Researcher: The target is a TolC family protein, with this sequence: MGADADYVIEPEDSLAYITSRLMEIEVAIYRGPLAMGRERNALVVAEERYNTAKAKALLAVPVEDDGRKLTAGEREARAFLATGLEREAYQIADAAFKYSQDVSRSLDREKDALQTRSANLRAELQLSGKGGA

The starting design is a 93-residue minibinder: SPIEEDAEEAFELFMEYLAGNEEALEKFIKKMAKLVDELAKTKKSKKLKKKFKKLAKKAMKKGKVNELILLELGTLFLEVLEDAIDKEEEEEE

Where do they meet?

Modeller: Every structure and effect here comes from computer prediction, not measurement. The binder's first and fourth helices lie against a helical target surface that includes Leu85, Ala89, Ile92, Ala93, Ala96, Tyr99 and Val103. The target's Arg49 and Glu88 add charge. The starting design is our first working design.

Researcher: Is a variant with L68I, L78S, E82A and A84D a tighter or looser binder?

Modeller: Far looser, by prediction, with no reliable pose. In the fourth helix, binder Leu68 touches target Ala28, Leu78 covers target Ala89 and Ala93, and Glu82 forms a salt bridge with target Arg49. Serine is small and polar, alanine is uncharged, and the new aspartate puts charge near target Leu85. Any could contribute.

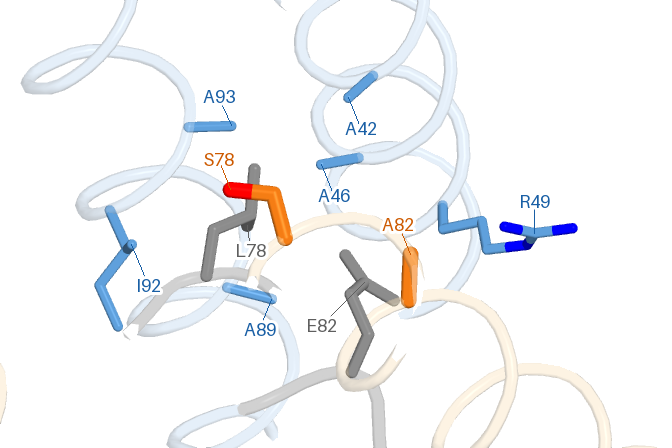
L78S and E82A near target Arg49, Ala89 and Ala93, with old side chains gray, new ones orange and target residues blue. Here and below, any dashes link polar atoms that lie close in one sampled model; the text goes by what most predictions agree on, which may be fewer bonds.

Researcher: Should I85N with E89Q be considered a downgrade?

Modeller: Yes, a large predicted downgrade, and the binder cannot be placed with confidence. Its Ile85 rests against target Arg49, Leu85 and Glu86, while its Glu89 pairs with that arginine. The amides probably sacrifice both nonpolar packing and charge attraction.

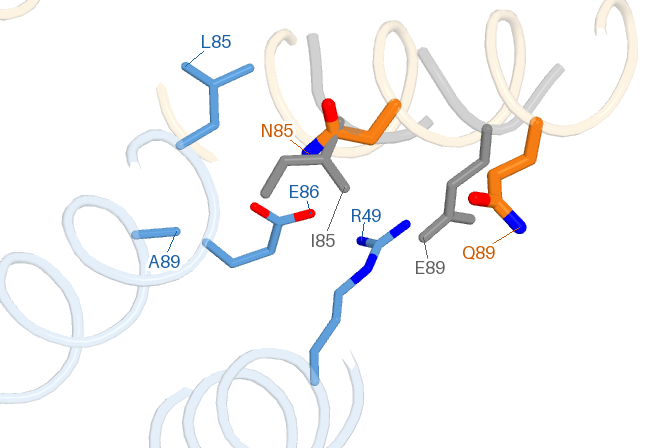
I85N and E89Q laid onto the earlier pose, beside target Arg49, Leu85 and Glu86.

Researcher: Does F11M with E67W outperform the working design?

Modeller: No, it is predicted to underperform badly, leaving the pose uncertain. Binder Phe11, in the first helix, contacts target Glu88, Gln91 and Ile92. Binder Glu67 touches target Val103 and bridges to Arg21. Tryptophan brings bulk and cannot form that bridge, but the two mutations' effects are inseparable.

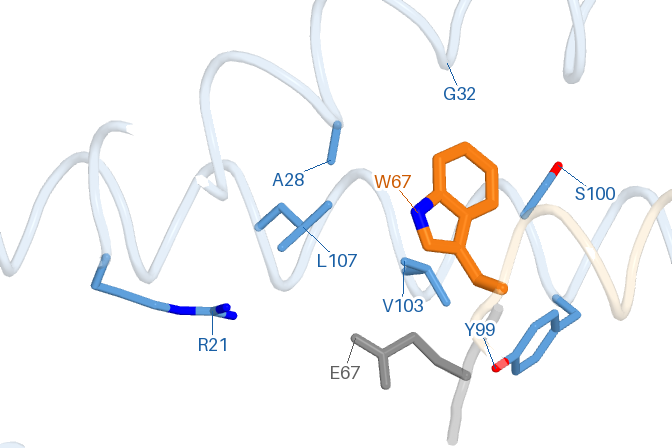
E67W among target Arg21, Tyr99 and Val103.

Researcher: What happens to affinity with L81M?

Modeller: Predicted affinity rises. Binder Leu81 touches target Glu88 and Ala89; methionine keeps Glu88 and trades Ala89 for Leu85 and Ile92. Its longer, flexible chain seems to reach both larger hydrophobic residues, although some contacts elsewhere fade. L81M enters the working design.

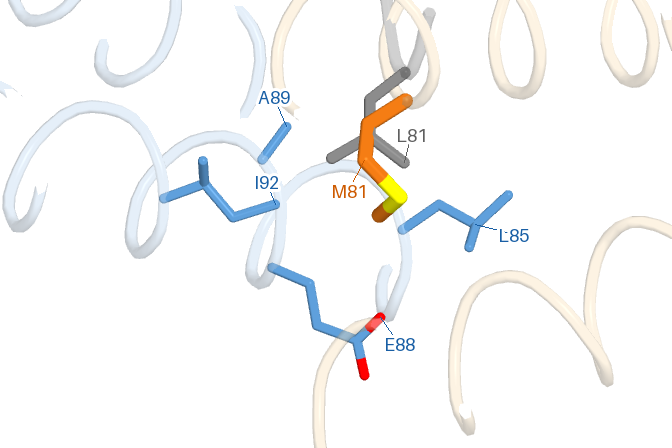
L81M with target Leu85, Glu88, Ala89 and Ile92.

Researcher: Is E67Q harmful or helpful?

Modeller: Neither, the predictions suggest. Binder Glu67 now rests only on target Val103. Glutamine keeps that contact, adds Tyr99 and hydrogen-bonds to Ser106, for no net benefit. The negative charge appears dispensable, and the working design stays as it is.

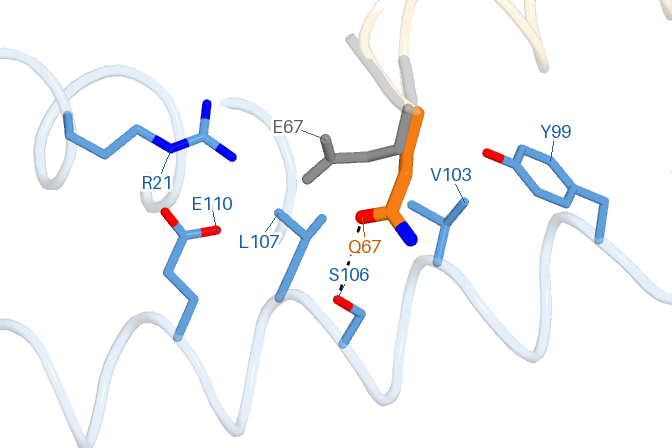
E67Q near target Tyr99, Val103 and Ser106.

Researcher: Does combining E67P, L71F, L78G and D86S make binding tighter or looser?

Modeller: Much looser in the model, with no dependable pose. Binder Glu67 touches target Val103, Leu71 lies against target Ala96, Tyr99 and Ser100, and Asp86 pairs with target Arg49. Phenylalanine may crowd its site, serine drops a charge, and glycine removes binder Leu78's side chain while likely weakening the helix. No single cause stands out.

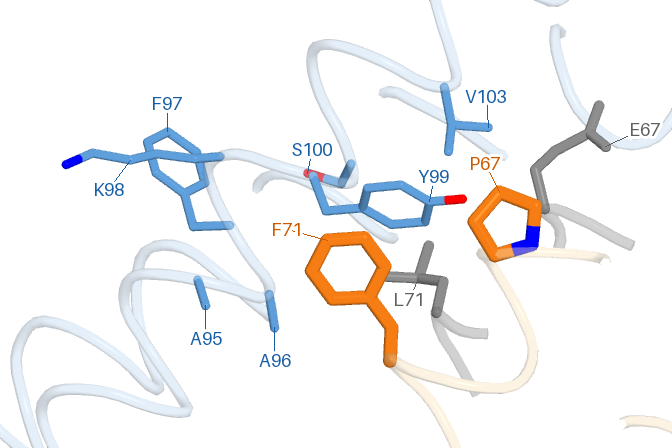
L71F and E67P laid onto the earlier pose, near target Ala96, Tyr99, Ser100 and Val103.

Researcher: Would E8R with T75F be a downgrade?

Modeller: No, a predicted upgrade. Binder Glu8 sits near the like-charged target Glu88; arginine removes that repulsion, though it makes little contact. Binder Thr75 only grazes target Glu39, whereas phenylalanine lies against Glu39, Ala42 and Ala96, plausibly filling space above the small alanines. Either could explain the gain, and both carry forward.

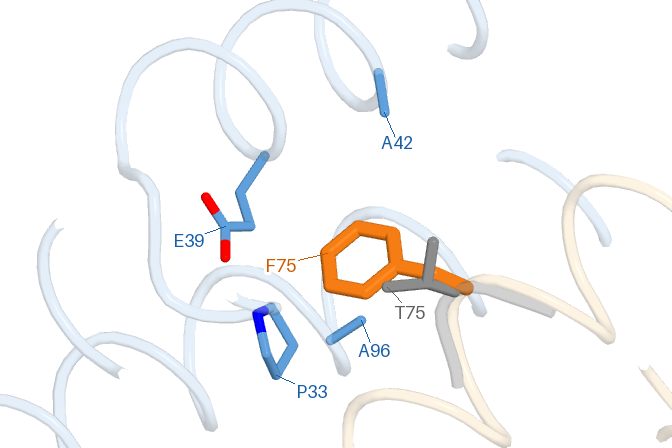
T75F with target Glu39, Ala42 and Ala96.

Researcher: Does a variant with F11R, L68R, L71M and M81Y do better than that?

Modeller: No, it is predicted to do far worse, without a convincing pose. All four binder positions provide nonpolar packing: Phe11 and Met81 share target Ile92, while Leu68 and Leu71 share target Leu34. Two arginines and a rigid tyrosine may fit poorly among such neighbours.

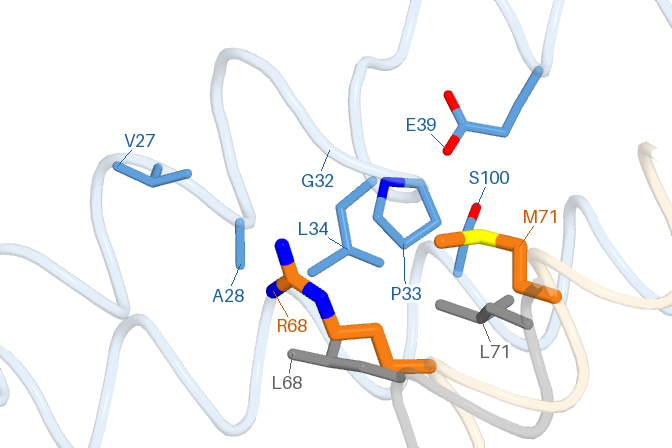
L71M and L68R laid onto the earlier pose, near target Ala28, Leu34 and Ser100.

Researcher: How does affinity respond to L18I with E82V?

Modeller: Computed affinity falls sharply, and the pose shifts. Binder Leu18 only brushes target Ala95, and isoleucine finds no lasting contact. Valine replaces binder Glu82's salt bridge to target Arg49 with a glancing touch, which looks like the larger loss, though this pair cannot establish that.

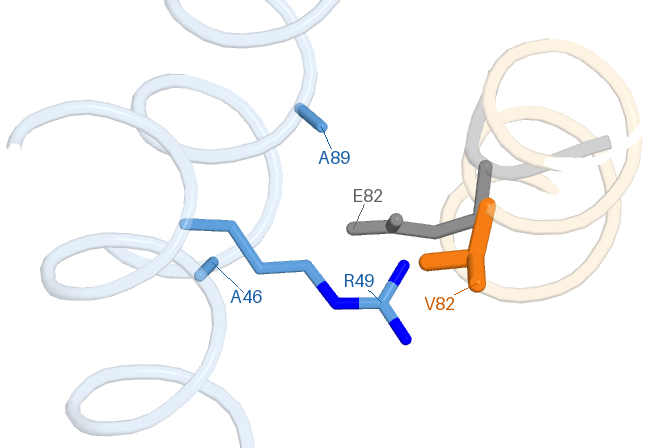
E82V beside target Ala46, Arg49 and Ala89.

Researcher: Does E82P with E88Q help or harm?

Modeller: It appears very harmful in the predictions, and no trustworthy pose emerges. Binder Glu88 scarcely reaches target Leu85. Proline in place of binder Glu82 removes the bridge to target Arg49 and probably distorts the helix too.

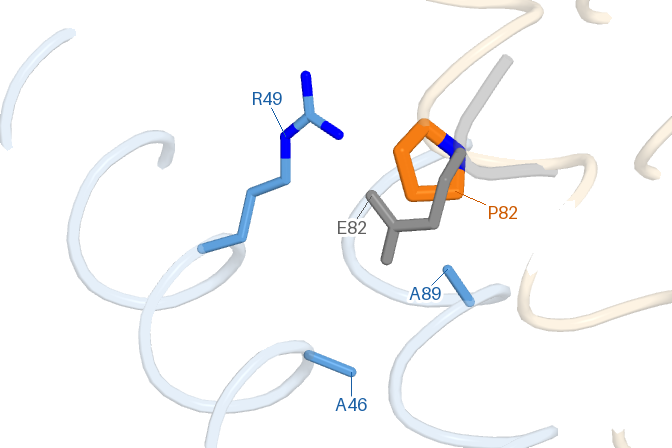
E82P laid onto the earlier pose, beside target Ala46, Arg49 and Ala89.

Researcher: Is the M15R variant tighter or looser?

Modeller: Looser, as modelled. Binder Met15, in the first helix, lies on target Gln91 and Ile92. With arginine the binder adopts a different pose, where the new residue pairs with target Glu24 but also approaches the positive Arg21. The salt bridge seemingly cannot make up for the original arrangement.

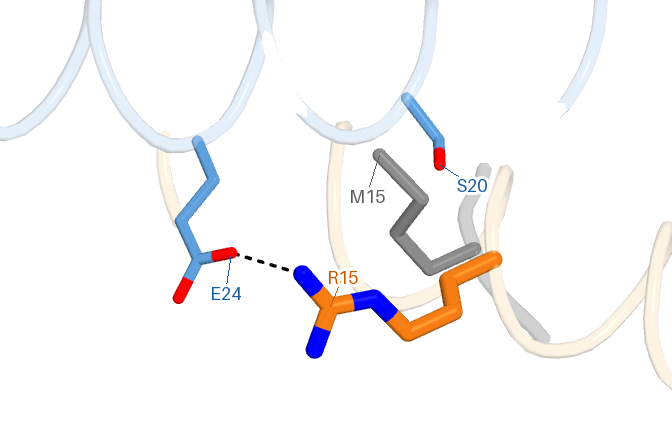
M15R near target Ser20 and Glu24, with the old binder laid onto the new pose.

Researcher: Should we count E67Y with L78M as a downgrade?

Modeller: Yes, a steep predicted one. At binder position 67, tyrosine keeps target Val103 and exchanges Tyr99 for Ala28 and Leu107. At 78, methionine keeps target Ala93 and exchanges Ala89 for Ile92. Meanwhile binder Leu71 loses target Tyr99, and binder Phe75 loses target Glu39 and Ala42. The longer side chains may unsettle the helix's seating.

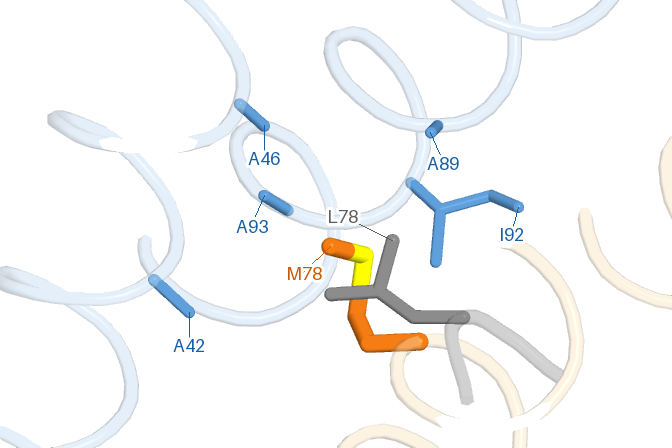
L78M with target Ala89, Ile92 and Ala93.

Researcher: Is it fair to say that A7G, E72L, E82S and D86E together outperform the working design?

Modeller: No, they are predicted to fall far short, with the pose unresolved. Binder Ala7 skims target Leu85 and Glu88, and binder Glu72 touches target Pro33. Of two acids bridging to target Arg49, Glu82 loses its charge and Asp86 is lengthened. That disturbance is a plausible cause, as is glycine loosening the first helix.

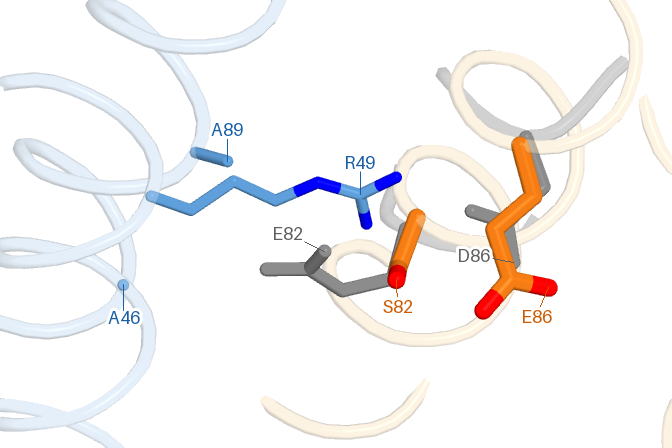
E82S and D86E laid onto the earlier pose, near target Ala46, Arg49 and Ala89.

Researcher: What do G63E and L71I do to affinity?

Modeller: Predicted affinity holds steady. Binder position 63 lies in a loop and has no persistent target contact either way. At 71, isoleucine keeps target Tyr99 and Ser100 and swaps Leu34 and Ala96 for Val103, apparently an even trade between similar side chains. Neither mutation is kept.

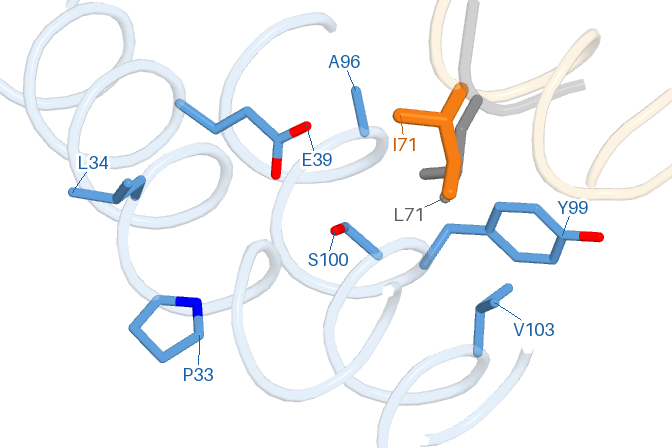
L71I among target Leu34, Ala96, Tyr99, Ser100 and Val103.

Researcher: Are F11L, E26K, E67P and E93Q together harmful or helpful?

Modeller: Helpful, according to the predictions. Binder Leu11 retains phenylalanine's contacts with target Gln91 and Ile92 but releases Glu88. Binder Pro67 keeps target Val103 and replaces packing against Tyr99 with a backbone hydrogen bond to it; proline is often tolerated near a helix's start. Binder positions 26 and 93 stay clear of the target. No mutation can claim the credit alone, and all four join the working design.

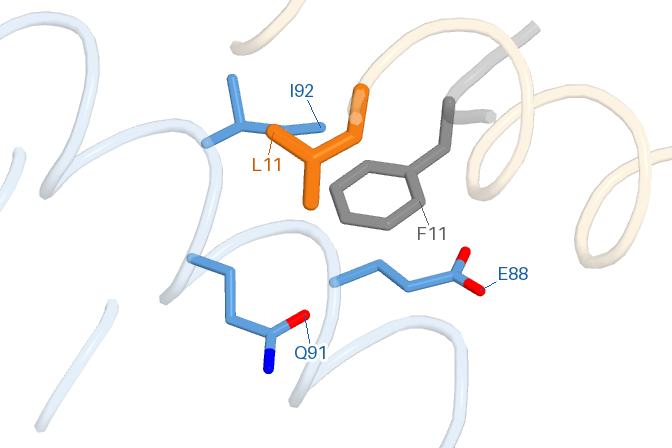
F11L beside target Glu88, Gln91 and Ile92.

Researcher: Does E88R tighten or loosen binding?

Modeller: Neither; predicted affinity is about the same. Binder Glu88 sits near the like-charged target Glu86, and arginine turns that into a salt bridge. The contacts don't explain why this brings no gain, though exposed ion pairs often contribute little. We keep glutamate.

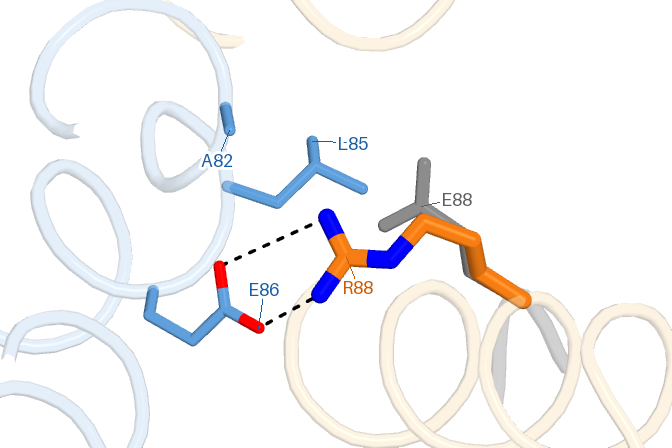
E88R near target Leu85 and Glu86.

Researcher: Is K51E a downgrade?

Modeller: Yes, by prediction, so it is dropped. Binder position 51 is in the third helix, and neither lysine nor glutamate has a stable target contact. The interface offers no explanation; the charge reversal might affect the binder's own fold.

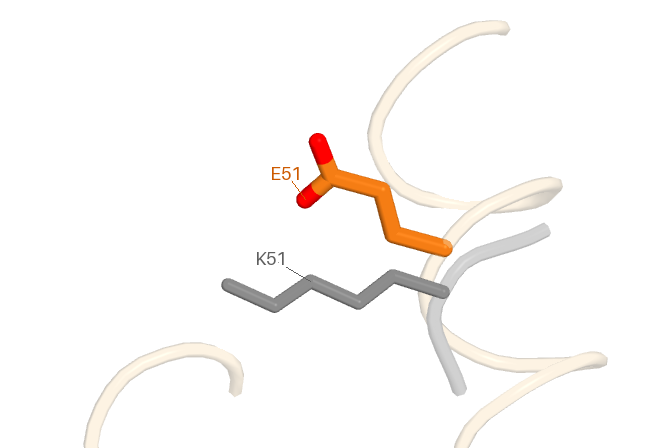
K51E, with no target residue close enough to be drawn.

Researcher: Does E82V alone outperform the working design?

Modeller: No, predicted binding is far weaker, and the pose becomes unreliable. Valine cannot reproduce binder Glu82's salt bridge to target Arg49, and it suits helices less well. Here one mutation suffices, which fits the large losses in every other variant replacing this glutamate.

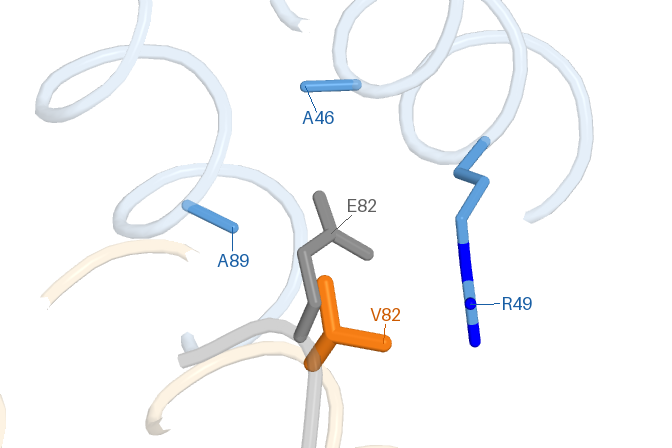
E82V with target Ala46, Arg49 and Ala89.

Researcher: What happens to affinity with A7R, P67F, L78V and I85L?

Modeller: It falls steeply in the model, leaving no credible pose. Binder Ala7 grazes target Glu88, Pro67 engages target Tyr99 and Val103, Leu78 covers target Ala89 and Ala93, and Ile85 meets target Arg49, Leu85 and Glu86. The first two grow bulkier, the third shortens and the fourth changes its branching, so any might spoil the fit.

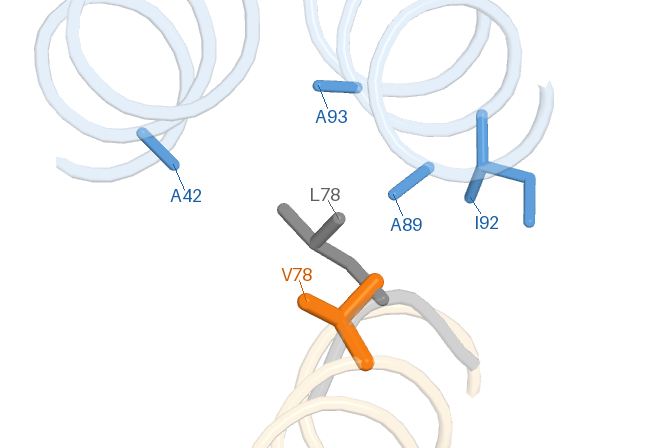
L78V laid onto the earlier pose, near target Ala89, Ile92 and Ala93.

Researcher: Which design comes out best?

Modeller: The one carrying E8R, F11L, E26K, E67P, T75F, L81M and E93Q: SPIEEDAREALELFMEYLAGNEEALKKFIKKMAKLVDELAKTKKSKKLKKKFKKLAKKAMKKGKVNPLILLELGFLFLEVMEDAIDKEEEEEQ

It is predicted to bind far better than the start, with a confidently modelled interface. Its Arg8 now bridges to target Glu88, and its Glu72 and Phe75 both meet target Arg38.

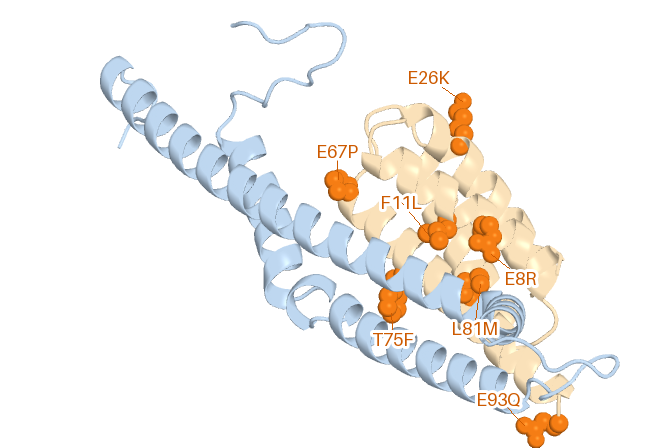
The final complex, with the target pale blue, the binder pale orange and side chains that differ from the start as orange spheres.

Researcher: So what does this target want from a binder?

Modeller: The predictions favor acidic residues around target Arg49: binder Glu82 most clearly, alongside Asp86 and Glu89. Next to them, they favor nonpolar side chains along the fourth helix: Met81 reaching target Leu85 and Ile92, Leu78 over the alanines, Ile85 beside Arg49, and leucine or isoleucine at 71 against Tyr99. Phenylalanine at binder position 75, arginine at 8, leucine at 11 and proline at 67 are favored too, though only as parts of combinations.

They argue against replacing binder Glu82, putting arginine at 15 or reversing the charge of Lys51. Replacing binder Leu78 or putting an aromatic ring at 67 also looks risky, though neither was tested alone. An extra hydrogen bond or salt bridge at the margins does not by itself promise tighter predicted binding.